# Recognition of a PH domain-containing protein by a nanobody

The target is a PH domain-containing protein from Euteleostomi.

Target sequence: MISQDESKSRPMMELRERLQPEVAELIRQQRLSRLCEGTCFRKSAARRRQDKFWYCRLSPNHKVLHYGDVEEFSQGQIPHDSLQEKLTVADIKALITGKDCPHMKEKGALRQNKDMLDLAFSILYESDEYLNFIAPDKHEYCIWTDGLNALLGKEMTSELTKSDMDTLVTMEIKLRLLDLENIQIPEAPPPIPKEPSNYDFVYDYTHCNLNC

Starting nanobody, numbered sequentially rather than by an antibody scheme: QVQLVESGGGSVQAGGSLRLSCAASGNTDSIKAMGWFRQGPGKEREGVASIRLKSGRIYYTDSVKGRFTISQDNAKNTIYLQMNSLKPEDTAMYFCAGEKIVEPGLIDPEDADYWGRGTQVTVSS

Structure prediction before any mutation:
Amino acid sequence: MISQDESKSRPMMELRERLQPEVAELIRQQRLSRLCEGTCFRKSAARRRQDKFWYCRLSPNHKVLHYGDVEEFSQGQIPHDSLQEKLTVADIKALITGKDCPHMKEKGALRQNKDMLDLAFSILYESDEYLNFIAPDKHEYCIWTDGLNALLGKEMTSELTKSDMDTLVTMEIKLRLLDLENIQIPEAPPPIPKEPSNYDFVYDYTHCNLNC
Amino acid sequence: QVQLVESGGGSVQAGGSLRLSCAASGNTDSIKAMGWFRQGPGKEREGVASIRLKSGRIYYTDSVKGRFTISQDNAKNTIYLQMNSLKPEDTAMYFCAGEKIVEPGLIDPEDADYWGRGTQVTVSS
């Protein structure tokens, strides 16, 4: 184990600072990749008893958001050429969140969707129109607001990004310290990173929507 | 408050054309989208076409694409539905609707804030 005194050294602090832009770029790429897979959103219904859904995804070249109504909730990816609506990313003026979103300001939506305030975001685009979203959960909210900020050239500020940054920078420093010691692989394995090689089992999003 | 008044309905032979109008009056600045619905005998009310008043973005249900055209005249606070190549299955009461909050796609009847009284369209064989 690398001593705590070495982690406080000037070269280690300089390494941490140098790694942050590199890791931020990896996170940005991951967010944009997740936007390209797309998300099934619930419609913001003020009076609706039955949920209605729509799907939105980013094109692979990152230039167009494709979206459209869907009949049922979908966990699978919907191809972008089957989604008839388009929004050019270059036409986006701003990301709006929380109480400033138009669908949160409407009195009926506020009364019925009060708990959704933390999941609400909107895209303001050219012609002063909005595309309004309610994320299905906080994780997808962070993915989408991070991805939209990234598309706008803005900093990703979500709690998820802060957590990912800390984890990935720390893990990379530990791996580089092992290389610097030029040590043979010990009989015991090194500290296990949070993203194990068995991706499907440990990162089981199917199990997280479990018993659905 | 907002009032929507439809006109232009009537009877026509299959293959014919009709043009519907919907004039909005009152606090029309609150309306962000307008559209047309129809309800045939024994059927649920269904969306036909909608238009976002500021951008002009237009949506149609599949069964009318290529035959129906929605348009607007913002100076008159009016939308139109040009219905060409009419079929007997287009027979319905046609309603104008307005919406304060715009969602993707056609206006959802449960989200419409304003409704007109309707105008009858009958297409005979």

None of these nanobodies has been made or assayed; all structures and outcomes are predictions.

## CDR3 and the target's basic loop

The first candidate carries D108E, which leaves predicted binding essentially unchanged. The CDR3 aspartate forms salt bridges with target R48 and K52, whereas glutamate lies against both and bridges only to K52. The extra methylene appears to add little, and the starting design remains the current lead.

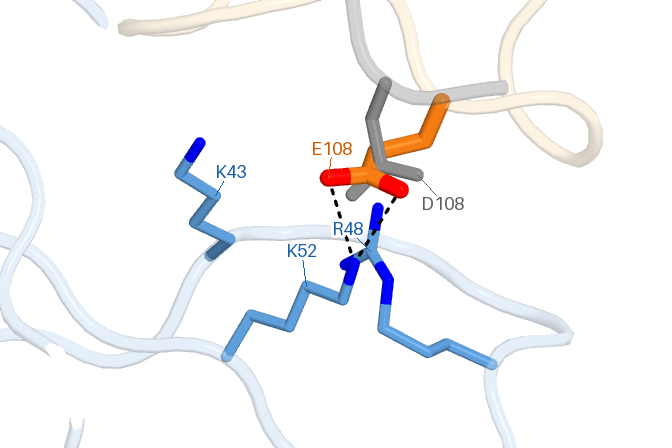
D108E beside target K43, R48 and K52, with the old side chain gray, the new one orange and target residues blue. Dashes in these pictures mark polar contacts in a single prediction; only those that persist from model to model count as bonds in the text.

## The combined CDR surface

K54R/S55L/P104N is predicted to destabilize the complex. In the current lead, K54 pairs with target D128, S55 hydrogen-bonds to target E129, and P104 rests on target W54, Y67 and L131. A polar asparagine may suit that hydrophobic patch poorly, but the candidate has no reliable pose, and no single mutation can be blamed.

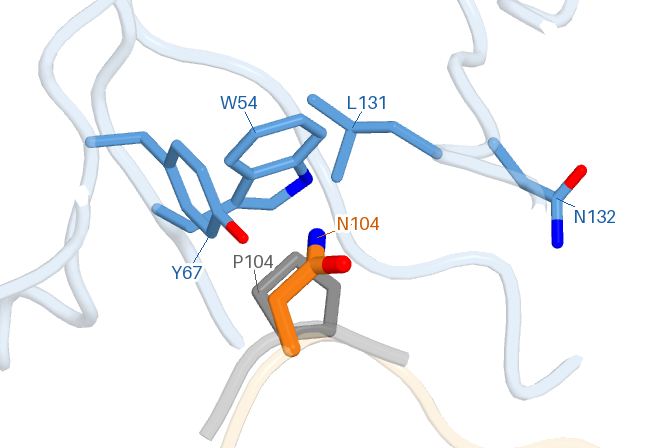
P104N among target W54, Y67, L131 and N132.

R52M/E110W also underperforms in silico. Methionine gives up the group through which binder R52 hydrogen-bonds to target Y125, while tryptophan replaces a glutamate that only grazes target R47 and R48. The candidate cannot be placed with confidence, so its new contacts are unknown.

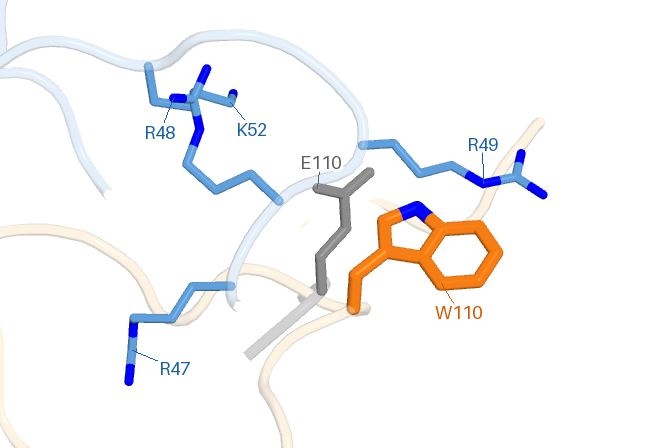
E110W near target R47, R48, R49 and K52.

With K32R/R57H, the modelled interface improves greatly, and this candidate becomes the current lead. In CDR1, K32 has no lasting partner, but R32 forms a salt bridge with target E129, which loses its hydrogen bond to the binder's S55 backbone. In CDR2, position 57 exchanges hydrogen bonds to target Y67 and the K86 backbone for packing against target Q84 and E85. Either the charge pair or the ring could account for the gain.

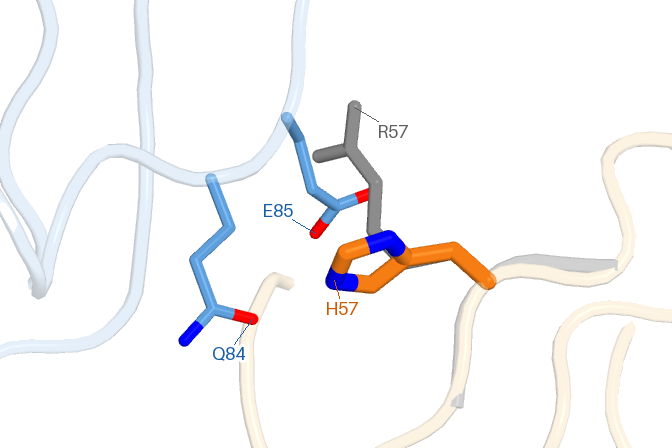
R57H beside target Q84 and E85, with the old binder laid onto the new pose.

## CDR3 between the basic loop and the helix

E103Q/L106P/D108E brings a predicted loss. Q103 keeps a hydrogen bond to the target's S44 backbone but loses the side-chain bond and the packing on target K43 and S44. P106, like leucine, scarcely reaches target D69. E108 adds a salt bridge with target K43, yet sits near the like charge of target D69. Lost packing and repulsion may both contribute.

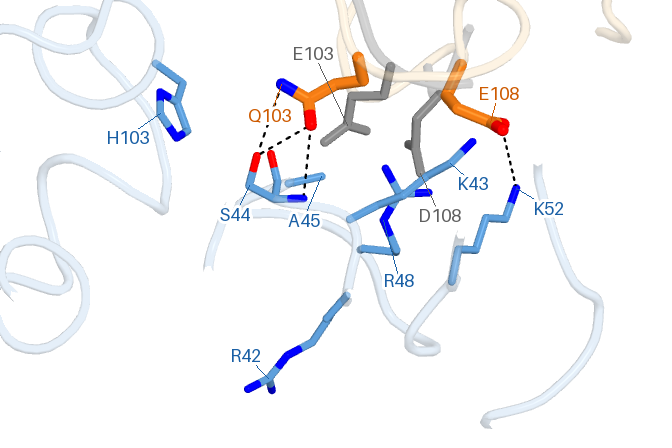
E103Q and D108E with target K43, S44, R48 and K52.

I101T is predicted to impair binding. Isoleucine spans the target's helical residues P102, H103, E106 and K107. Threonine hydrogen-bonds to target K107 but no longer covers P102 or H103, and binder D108 loses its salt bridge to target K52. Nonpolar coverage of this helix seems worth more than an added polar contact.

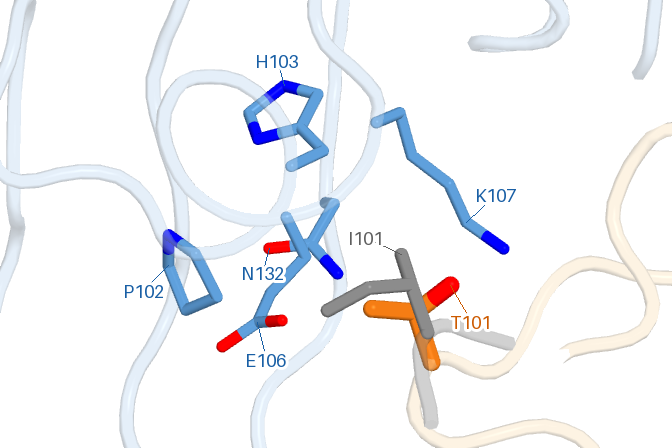
I101T against target P102, H103, E106 and K107.

## CDR2 at target E85

Y59F produces a large predicted loss. Phenylalanine still lies against target E85 but lacks the hydroxyl that hydrogen-bonds to it. The pose also shifts: binder H57 comes off target E85, and binder E103 stops packing against target K43 and S44. The cost may therefore lie in the wider rearrangement.

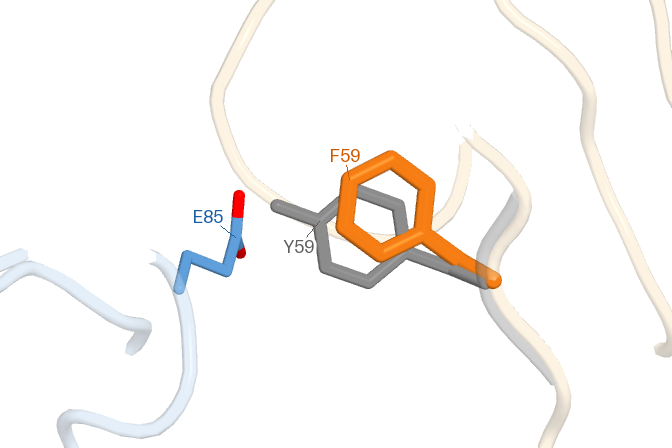
Y59F beside target E85, with the old binder laid onto the new pose.

## Along the CDR3 loop

E103N outperforms the current lead in silico and is carried forward. Asparagine keeps the packing on target K43 and the bond to the target's S44 backbone, while giving up the other contacts with that serine. Binder D111 meanwhile switches its salt bridge from target K107 to R48. The shorter, neutral side chain may let CDR3 settle better, though its own contacts do not explain the gain.

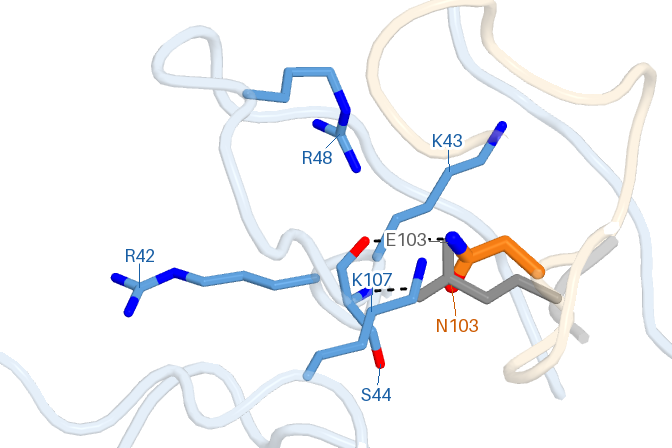
E103N with target K43, S44, R48 and K107.

With I101L/L106Q/A112Y, the modelled interface deteriorates sharply. Leucine touches the same helical residues as isoleucine, and the Q106 backbone gains a hydrogen bond to target D69. Tyrosine, however, loses the bond between the A112 backbone and target R47. Its bulk may be unwelcome, but the mutations cannot be separated here.

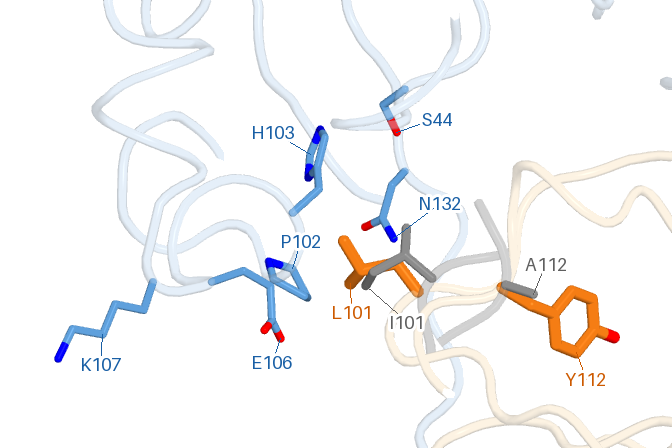
I101L and A112Y with target S44, P102, H103, E106 and K107.

L106R is predicted to destabilize the complex strongly. Leucine has no steady partner, whereas arginine engages target D69 through a salt bridge and a backbone hydrogen bond. Nearby, binder P104 loses contact with target G68. Reaching the aspartate may strain the loop, but the contacts do not explain so large a loss.

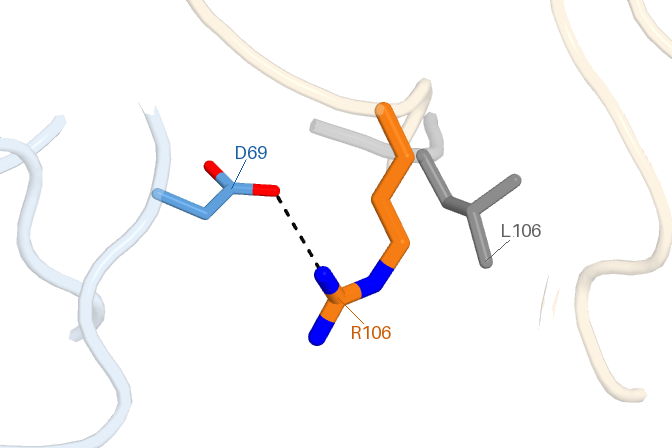
L106R beside target D69.

## CDR1 at target E129

The reversion R32K makes no appreciable difference in silico and is not kept. In the current lead, R32 only brushes target E129, while lysine forms a salt bridge with it. Either cation seems adequate, which suggests that R57H supplies much of the gain from K32R/R57H.

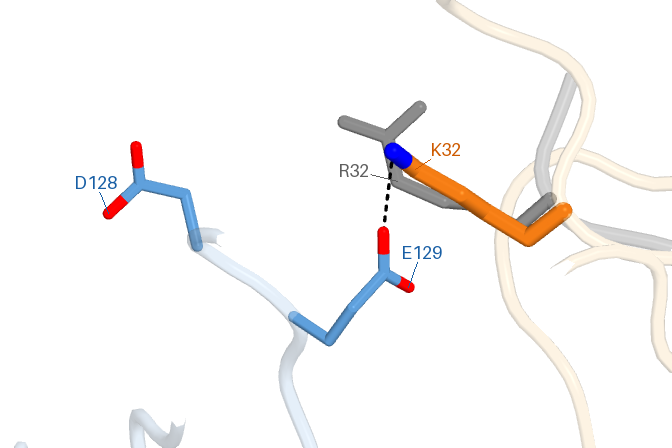
R32K near target D128 and E129.

## Position 59 and the target's acidic strands

Y59L leaves predicted binding about level, so tyrosine stays. Leucine keeps the packing on target E85 without the hydrogen bond, while the binder's G105 backbone bonds to that glutamate and binder D113 pairs with target R47. These contacts may compensate, and the missing hydroxyl alone seems insufficient to explain Y59F.

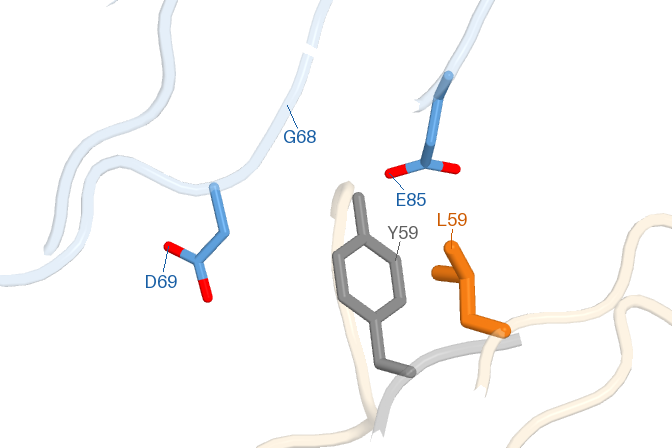
Y59L with target G68, D69 and E85.

K54R/Y59R/N103L underperforms badly in silico. R59 trades tyrosine's hydrogen bond for salt bridges with target D69 and E85. However, position 54 exchanges its bridge to target D128 for a hydrogen bond to the target's S127 backbone, and L103 touches target S44 without bonding to it. The new charge pairs apparently fail to offset the other changes.

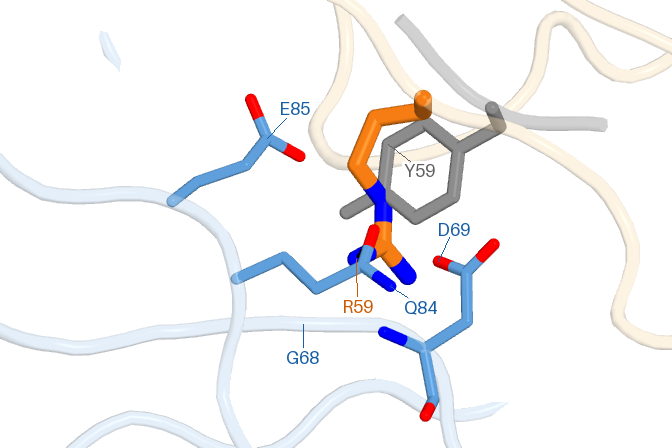
Y59R among target G68, D69, Q84 and E85.

For Y59H/N103E, the predicted loss is again large. Histidine rests on target E85 without tyrosine's hydrogen bond, while E103 regains its fuller contact with target S44 and pairs with target K107. Undoing the favorable E103N probably contributes despite those added contacts, but the histidine's share is unknown.

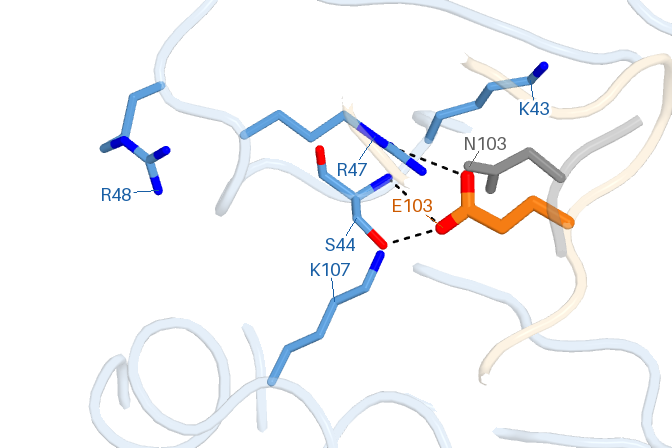
N103E with target K43, S44, R48 and K107.

## Packing surfaces of CDR2 and CDR3

R52M/I101Y/P104Q is predicted to impair binding severely. In the current lead, R52 pairs with target E85, I101 covers the helix, and P104 sits on target W54, Y67 and G68 while its backbone bonds to target K43. The candidate yields no trustworthy pose, perhaps because it disturbs all these sites together.

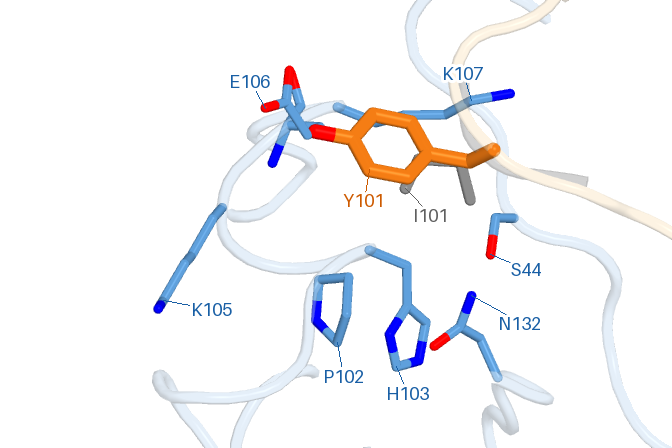
I101Y near target P102, H103, E106 and K107, with the variant laid onto the earlier design's pose.

H57F/V102P/E110F is predicted to stabilize the complex and becomes the current lead. F57 preserves the ring contact with target Q84 and E85. F110 extends the glutamate's packing on target R48 to R47 and bonds with the latter backbone to backbone; an aromatic face can suit arginine side chains. P102, like valine, makes no steady contact but may stiffen CDR3. The credit cannot be assigned to any one mutation.

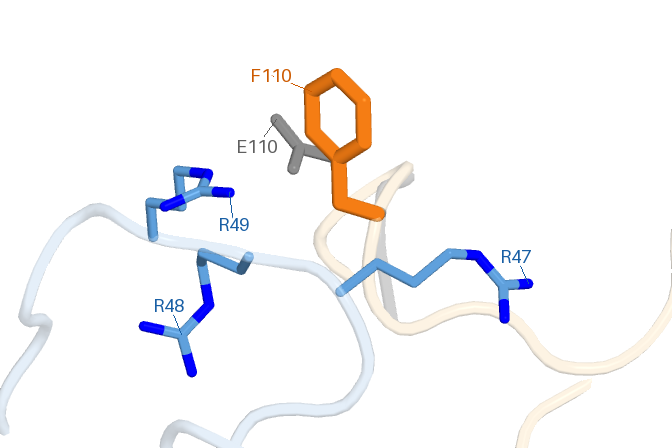
E110F against target R47, R48 and R49.

## The assembled interface

The best design carries K32R/R57F/V102P/E103N/E110F. It far outperforms the starting nanobody in silico, and its interface is confidently predicted.

Final sequence: QVQLVESGGGSVQAGGSLRLSCAASGNTDSIRAMGWFRQGPGKEREGVASIRLKSGFIYYTDSVKGRFTISQDNAKNTIYLQMNSLKPEDTAMYFCAGEKIPNPGLIDPFDADYWGRGTQVTVSS

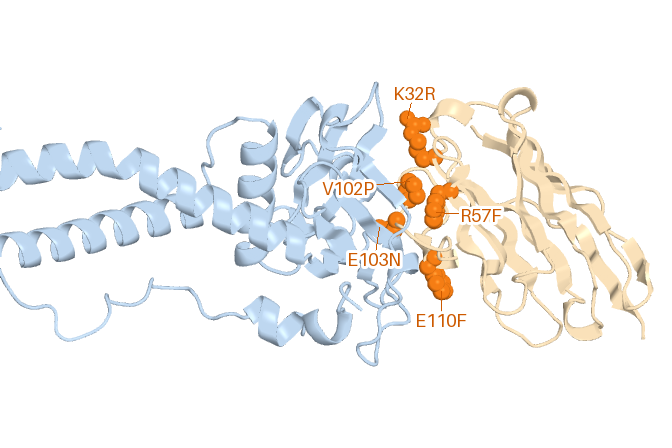
The final complex, with the target pale blue, the binder pale orange and side chains that differ from the start as orange spheres.

The predictions favor a CDR3 with nonpolar anchors: isoleucine at 101 on the target's P102–K107 helix, and proline at 104 on target W54, Y67 and G68. Between them, a short, neutral asparagine at 103 bonds to target S44. The target's basic loop is met by aspartates at binder positions 108 and 111 and accommodates phenylalanine at 110.

Opposite the target's acids, the favored design places cations: R32 (where lysine also serves) at target E129, R52 at target E85 and K100 at target E106. A ring at 57 appears to suit target Q84 and E85, and position 59 takes tyrosine or leucine.

The predictions disfavor threonine at 101, glutamate at 103, phenylalanine at 59 and arginine at 106. Replacing binder R52 or P104 also looks risky, although that evidence comes only from combined mutations. An added salt bridge or hydrogen bond does not ensure a predicted gain, particularly when existing packing is lost along with it.